# A helical minibinder against a Paenibacillaceae helix-turn-helix protein

The surface covered by the binder was a largely nonpolar stretch of helices, bordered by strands and loops, on a helix-turn-helix domain-containing protein from Paenibacillaceae. The binder, 63 residues long, lay across it with two helices.

Target sequence: MSDRIYVKFYVDAVRSGLVADMGAERFQTLAVIASYMDANGRCFPSQETIAAALGIRRENANKRVKSLLAYKWRGRPVVTAERRRGRTEYTIDTEICFGMF

Starting binder: MSNQELFNMFMSGLDMINTLARMERRGELSGEEARDVEEAYEHFEEAANIIFRIMARRMREES

A model of the two together, with the target as the first chain:
Amino acid sequence: MSDRIYVKFYVDAVRSGLVADMGAERFQTLAVIASYMDANGRCFPSQETIAAALGIRRENANKRVKSLLAYKWRGRPVVTAERRRGRTEYTIDTEICFGMF
Amino acid sequence: MSNQELFNMFMSGLDMINTLARMERRGELSGEEARDVEEAYEHFEEAANIIFRIMARRMREES
């Protein structure tokens, strides 16, 4: 048993058709962001961190993040972002693709 | 192995599961096949969660 917070992937995201609808690029980007989730469900990876994790240039990572933030599943976003103190804070909908364990 | 490599392995497995899920949603599986696919979902979910547990542990140790 552990005090640690773990990111958990829900296979129902695949079964429901969400991952297929979202597309591989958006899903990969979401998974990278979710892997930085803290105990409060907030994620703070920099654009450079996201780009490095995806193996692409920063400009292309910015485009992928923008596409993901605009994506909605059944009218609801899967991730939202807010600028705070000069950095971007992402909030994952923890009941869809990824949650805390 | 890096977290990037672990993540890429997860994405590779996801393509297989997406195909099975599409077949299931379209009703293209027999009763026996549906039971087999259910088992595949369970195994993939377990493997994915292990991968993300490893990645999360590493990132906490790096920060």

All structures were modelled, and computation, not experiment, decided whether a mutation helped, harmed or preserved binding. Each variant was built on and compared with the parent, the best design up to that point. Mutations always refer to the binder.

## L14F

L14F was a poorer predicted binder than the starting design. In helix 1, L14 had rested against target V19 and F27, whereas the variant could not be placed with confidence. The rigid phenyl ring may have been too bulky for that space.

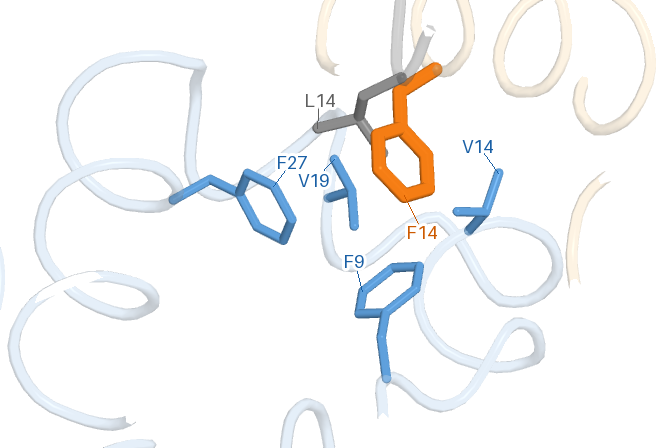
L14F beside target F9, V14, V19 and F27, with the old side chain gray, the new one orange and target residues blue. In every panel, a dashed line is a polar contact in that particular model; the description keeps to bonds found in a majority of the models.

## N18V + Y41F

N18V + Y41F was predicted to improve binding and became the parent. N18 in helix 1 had only grazed target V14, V19 and A20, while valine settled against V14. In helix 2, F41 kept the tyrosine's contacts with target V11 and R15. Both mutations removed polar groups near nonpolar surface, a plausible benefit, though their contributions were not separated.

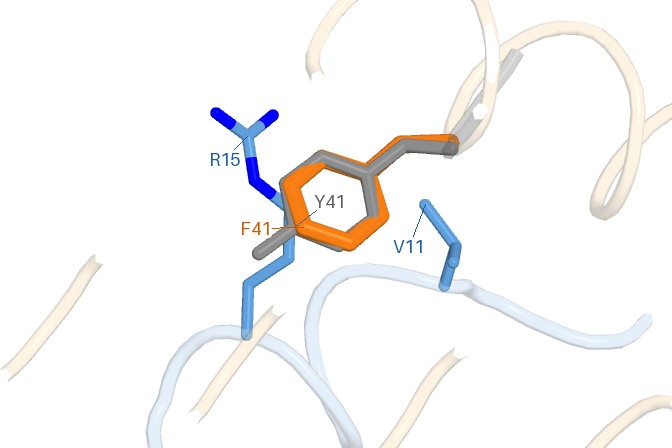
Y41F with target V11 and R15.

## A48K + R60M

A48K + R60M was far less likely to bind, by the model. No reliable pose emerged. Of these helix 2 residues, A48 had sat against target F9, while R60 only brushed target I5. A long, charged lysine crowding the aromatic ring is the likelier culprit, but it was not tested alone.

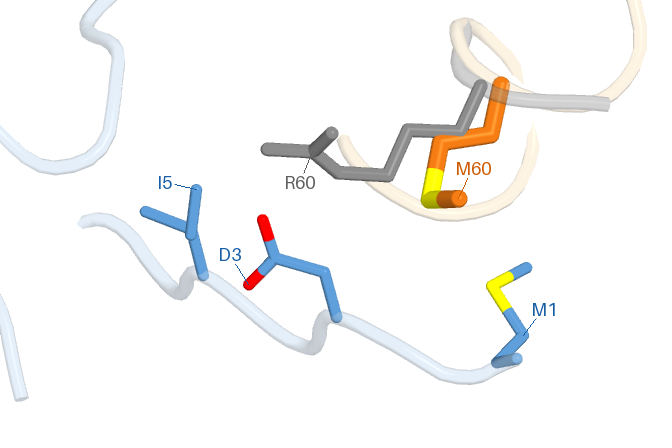
R60M near target M1, D3 and I5, with the variant superimposed on the parent's pose.

## A21L + R57K

A21L + R57K was predicted to impair binding severely. The small A21 of helix 1 had touched target V14, and R57 in helix 2 had been close to the like-charged target R4. With no trustworthy pose, the cause is uncertain. Lysine preserved the charge, so suspicion falls on leucine needing more room than alanine.

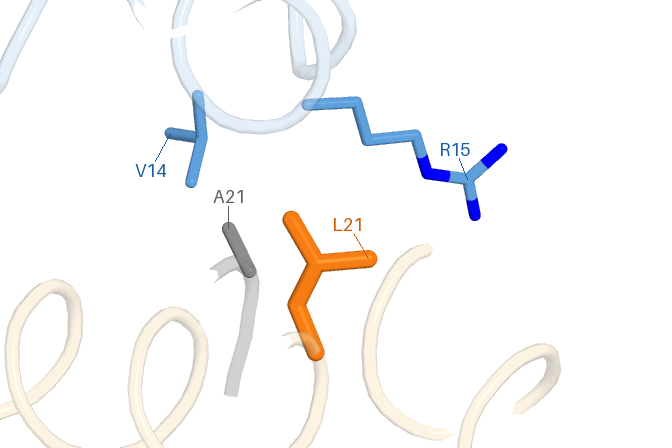
A21L with target V14 and R15.

## M11F

M11F gave a better predicted binder and was carried forward. Methionine in helix 1 had contacted target F27 and Q28, and phenylalanine lay on Q28 and A31. Nearby, binder F7 exchanged target Q28 and A31 for S35 and A53. The two rings may have covered this helical surface more fully than one ring and a flexible methionine.

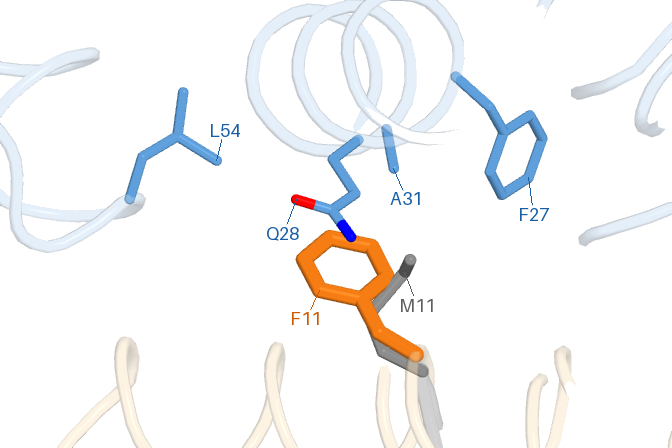
M11F with target F27, Q28, A31 and L54.

## F7W

By the model, F7W was less likely to bind. F7 in helix 1 had contacted target V32, S35 and A53, and tryptophan reached A31 but left A53. Binder Q4, F11 and L14 also lost their packing on target A53, A31 and F9, respectively. In this parent, the larger ring seemed to fit at its neighbours' expense.

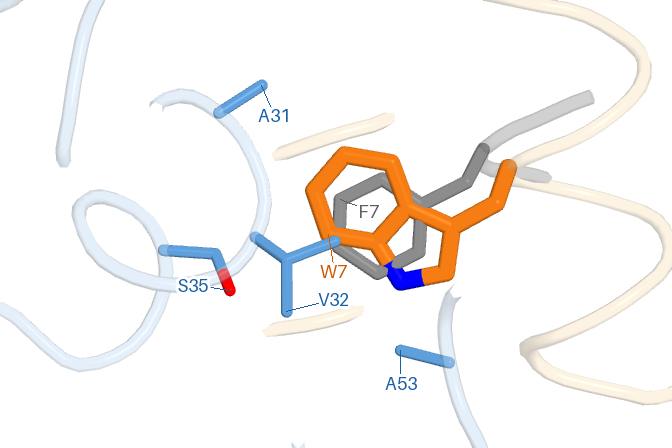
F7W with target A31, V32, S35 and A53.

## D15E

D15E left predicted binding about the same, so the parent stayed. Neither acid at this helix 1 position made a lasting contact with the target, which fits the indifference to an extra methylene.

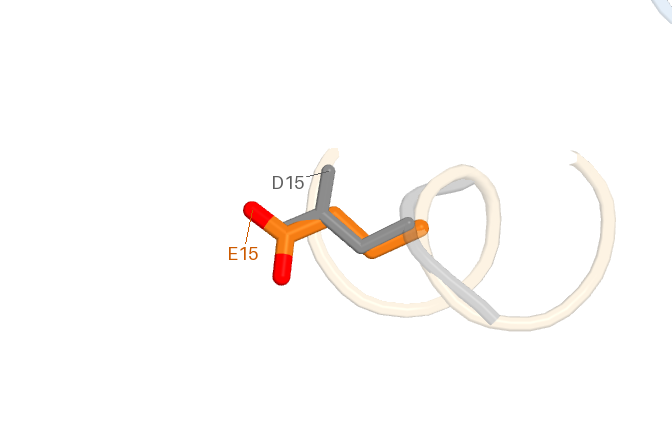
D15E, with no target residue near enough to be drawn.

## F7W + D15E

Combining F7W and D15E made a poorer predicted binder. E15 again had no stable partner, while W7 added target A31 and retained V32, S35 and A53. Binder F52 gained target F9, but binder L14 and A48 lost it, and binder Q4 stopped packing on target A53. The single variants pointed to tryptophan as the cause.

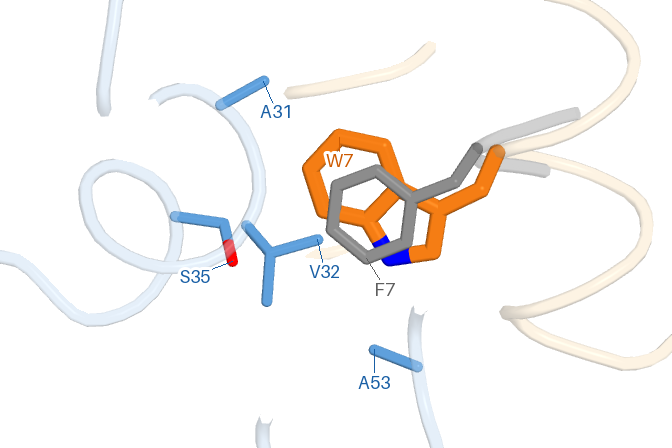
F7W, in the variant also carrying D15E, with target A31, V32, S35 and A53.

## V18F + R25H

V18F + R25H was predicted to impair binding. F18 extended the valine's contact with target V14 to V19 and A20. Further along helix 1, R25 had hydrogen-bonded to the backbone of target V14 and lain against G17, and the shorter histidine held neither. That loss may have outweighed the wider packing, or the new ring may itself have fitted poorly.

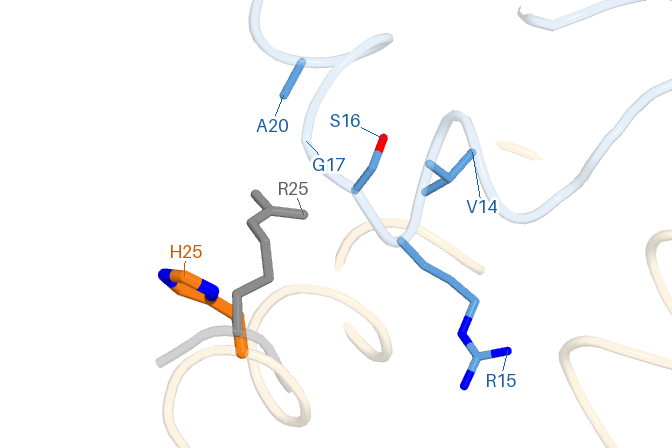
R25H with target V14, R15, S16, G17 and A20.

## R25E + R53K

The model found R25E + R53K much less likely to bind. E25 lost the arginine's contacts with target V14 and G17, and binder A21 came away from V14 as well. In helix 2, K53 lay on target Y6 as arginine had. This suggests that position 25 mattered more, since a carboxylate cannot donate a hydrogen bond to a backbone carbonyl.

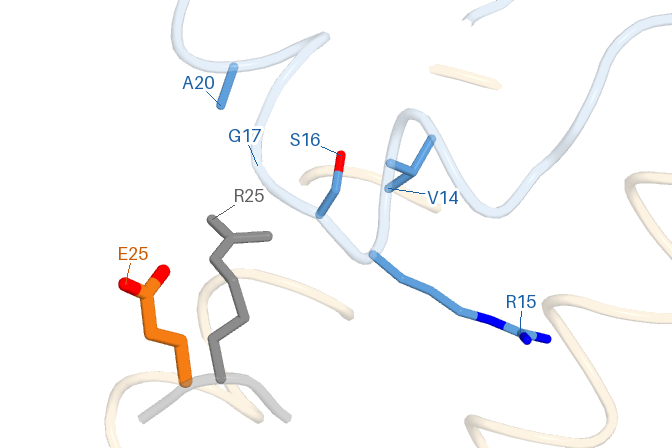
R25E with target V14, R15, S16, G17 and A20.

## E45A

E45A was a poorer predicted binder. The helix 2 glutamate had both touched target V11 and hydrogen-bonded to its backbone. Alanine kept only the packing, so in this parent the bond was apparently lost without compensation.

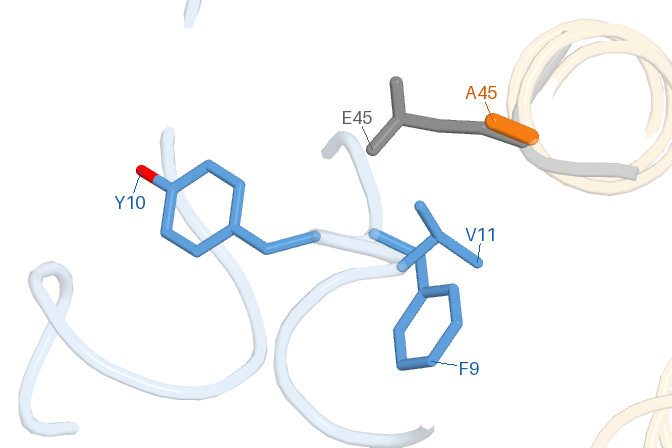
E45A with target F9, Y10 and V11.

## F41D + R53L

F41D + R53L was predicted to impair binding greatly. Binder F41 had covered target V11 and R15, and binder R53 had rested on target Y6, but the variant had no dependable pose. Although aspartate might seem a partner for R15, it removed a broad nonpolar face and put charge beside a valine. R53L may also have contributed.

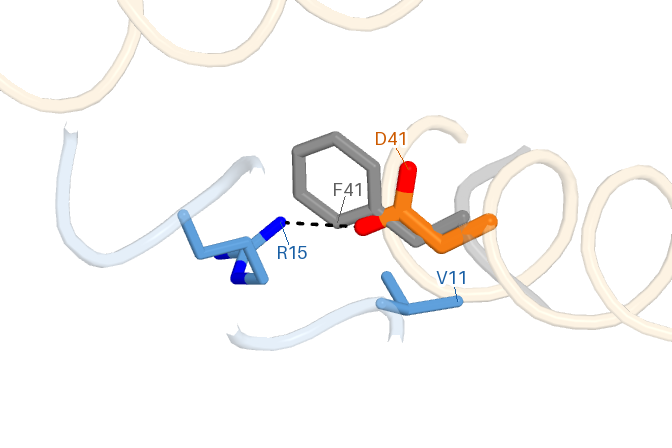
F41D with target V11 and R15.

## L14Y

L14Y proved a far poorer predicted binder. Leucine had been nestled among target F9, V19 and F27, and with tyrosine the model could not settle on a pose. As with phenylalanine, excess bulk is a reasonable explanation, perhaps compounded by a hydroxyl in nonpolar surroundings.

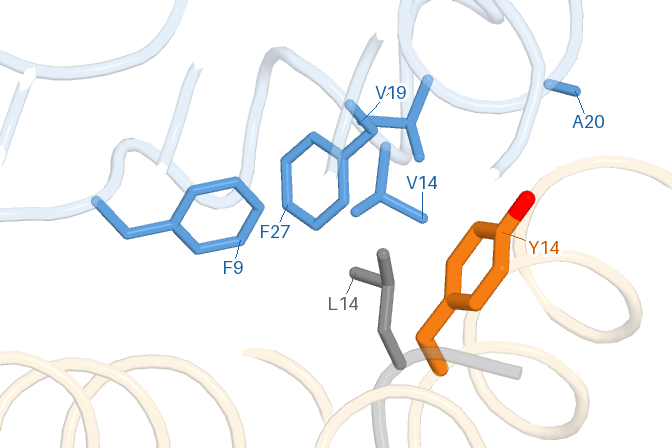
L14Y with target F9, V14, V19, A20 and F27.

## L14A + E45A

L14A + E45A was more likely to bind, by the model, and became the parent. A14 kept target F27 but gave up F9 and V19. A45 lacked the glutamate's backbone hydrogen bond and touched target F9 as well as V11.

Helix 1 contacts shifted too. Binder Q4 gained a hydrogen bond to the backbone of target A53, the backbone of binder F11 bonded to target Q28, and binder F10 moved from target F9 to A31. Binder F11 left target A31, and binder V18 left target V14.

Because E45A alone had been unfavorable in the same parent, the gain depended on L14A, by itself or through the pairing. A smaller residue at 14 plausibly let the helix seat differently, which would also fit the aromatic results there.

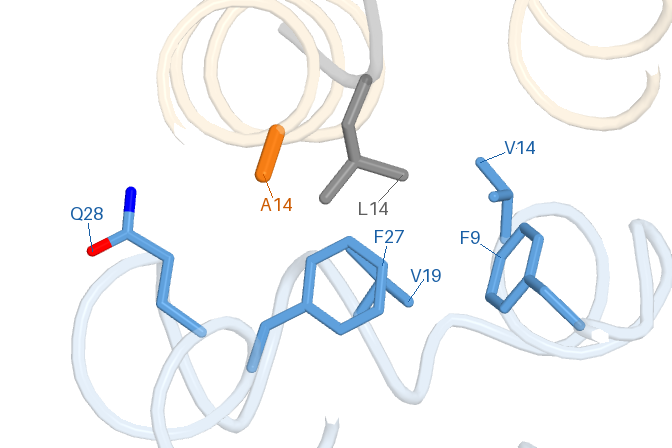
L14A with target F9, V14, V19, F27 and Q28.

## E38L + F41L

E38L + F41L was far less likely to bind, by the model. E38 in helix 2 had formed a salt bridge with target R15, which leucine merely skimmed. L41 kept the phenylalanine's contact with target V14 and added V11. Binder F52 gained target S35, but binder E42 and N49 lost packing on target R15 and F9, respectively. Losing the charge pair probably mattered, though the smaller residue at 41 could share the blame.

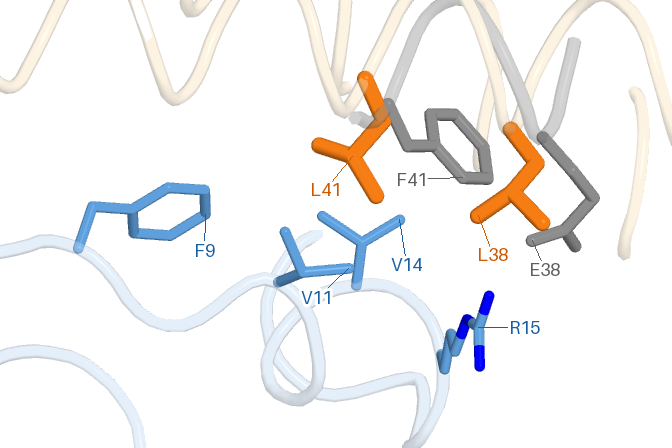
F41L and E38L with target F9, V11, V14 and R15.

## F7W

In the parent carrying L14A + E45A, F7W was predicted to improve binding, and it was kept. Tryptophan added target A31 to the phenylalanine's V32, S35 and A53, and only the packing of binder Q4 on target A53 was lost. In both earlier variants, W7 had pulled binder L14 off target F9. The reseated helix, no longer relying on that contact, may have accommodated the indole more easily.

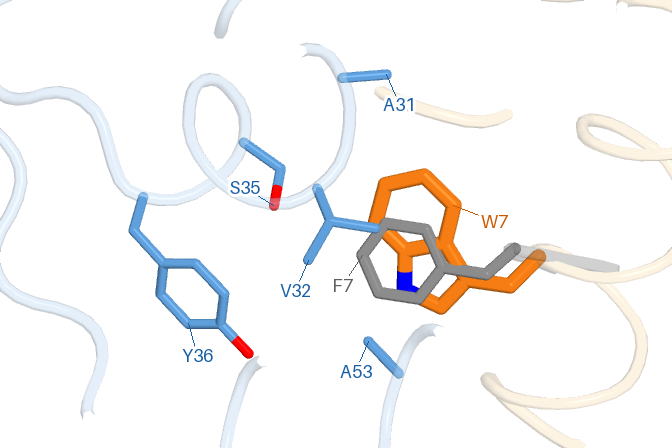
F7W with target A31, V32, S35, Y36 and A53.

## Q4R + D15E

With Q4R + D15E, predicted binding was essentially unchanged, and the parent was retained. Near the start of helix 1, R4 gave up the glutamine's hydrogen bond to the backbone of target A53 and only brushed G55. D15, which by now hydrogen-bonded to target Q28, became a glutamate resting on target A24. These polar contacts therefore looked replaceable.

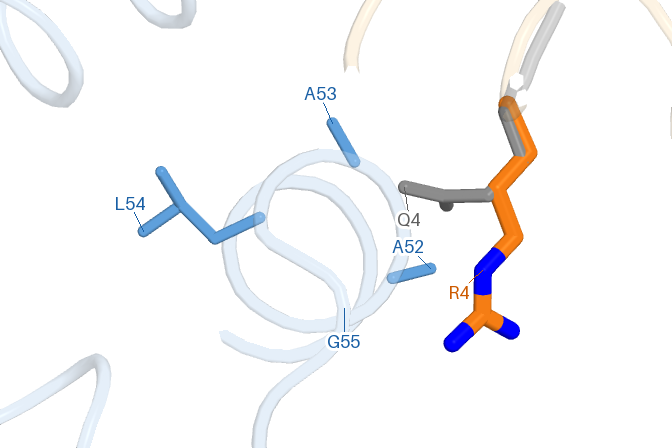
Q4R with target A52, A53, L54 and G55.

## F11E + E42I

F11E + E42I yielded a much poorer predicted binder. E11 kept the backbone hydrogen bond to target Q28 and contact with Q28 and L54, but lost the ring's packing on V32 and A53. In helix 2, E42 had lain on target V11 and R15 and formed a salt bridge with R15, whereas isoleucine hardly reached either. Binder F10 gained target Q28. Charge had entered a nonpolar patch and vanished from beside an arginine, and either could explain the drop.

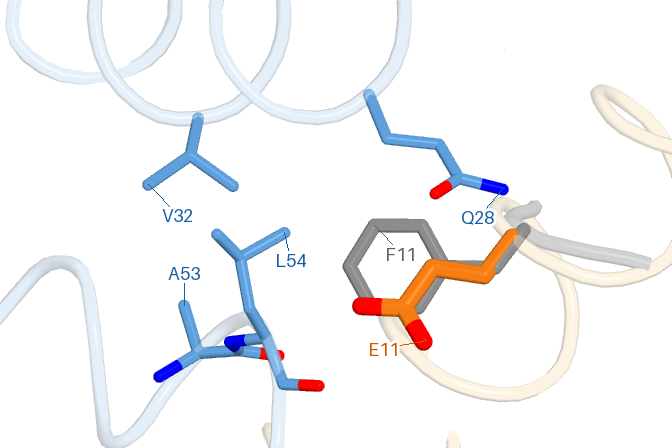
F11E with target Q28, V32, A53 and L54.

## V18I

V18I was predicted to impair binding. Valine had fitted against target V19, G23 and A24, and isoleucine lost G23. The hydrogen bonds from binder D15 and the F11 backbone to target Q28 disappeared, and binder R57 came up against the like-charged target R4. Even one extra carbon may have been enough to shift the binder.

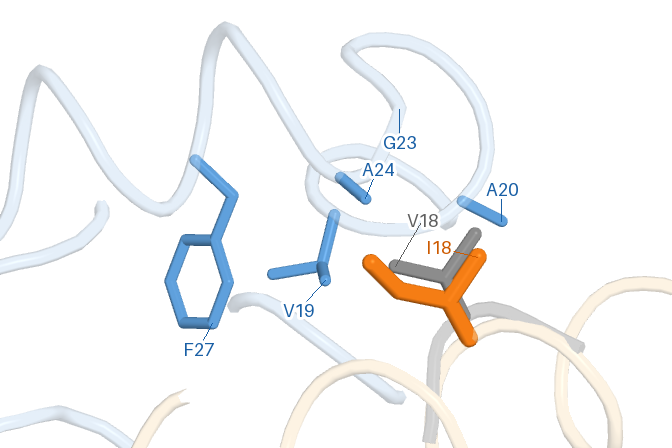
V18I with target V19, A20, G23, A24 and F27.

## The resulting design

The best design carried F7W + M11F + L14A + N18V + Y41F + E45A. It was a far better predicted binder than the starting design, and its interface was modelled with confidence.

Final binder: MSNQELWNMFFSGADMIVTLARMERRGELSGEEARDVEEAFEHFAEAANIIFRIMARRMREES

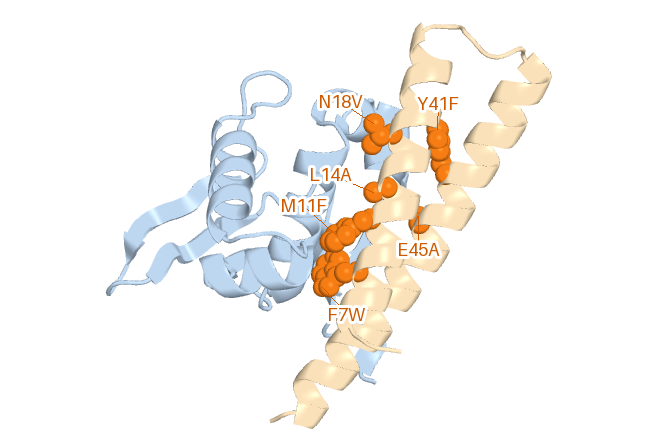
The whole final complex, with the target pale blue, the binder pale orange and side chains that differ from the start as orange spheres.

## What the target asks of a binder

Along helix 1, the predictions favored aromatics at binder positions 7 and 11, covering the target patch around Q28, A31, V32, A53 and L54, with binder F10 on target F27. They favored small residues further along: alanine at 14 and valine at 18. Tryptophan at 7 helped only once L14A + E45A was present, and alanine at 45 was accepted only alongside L14A, so these choices belong together.

Along helix 2, the favored arrangement placed nonpolar F41, F44 and A45 over target V14, F9 and V11, with binder N49 bonded to the backbone of target F9. Glutamates at binder positions 38 and 42 paired with target R15. Arginine at 25, beside target G17, also appeared worth keeping, although these charged residues were replaced only in double mutants. Positions 4 and 15 tolerated the polar substitutions tried.

The predictions argued against aromatics at 14 and extra bulk at 18. On the weaker evidence of paired mutations, they also disfavored enlarging A21 or A48, placing acids at 11 or 41, and removing either acidic partner of target R15.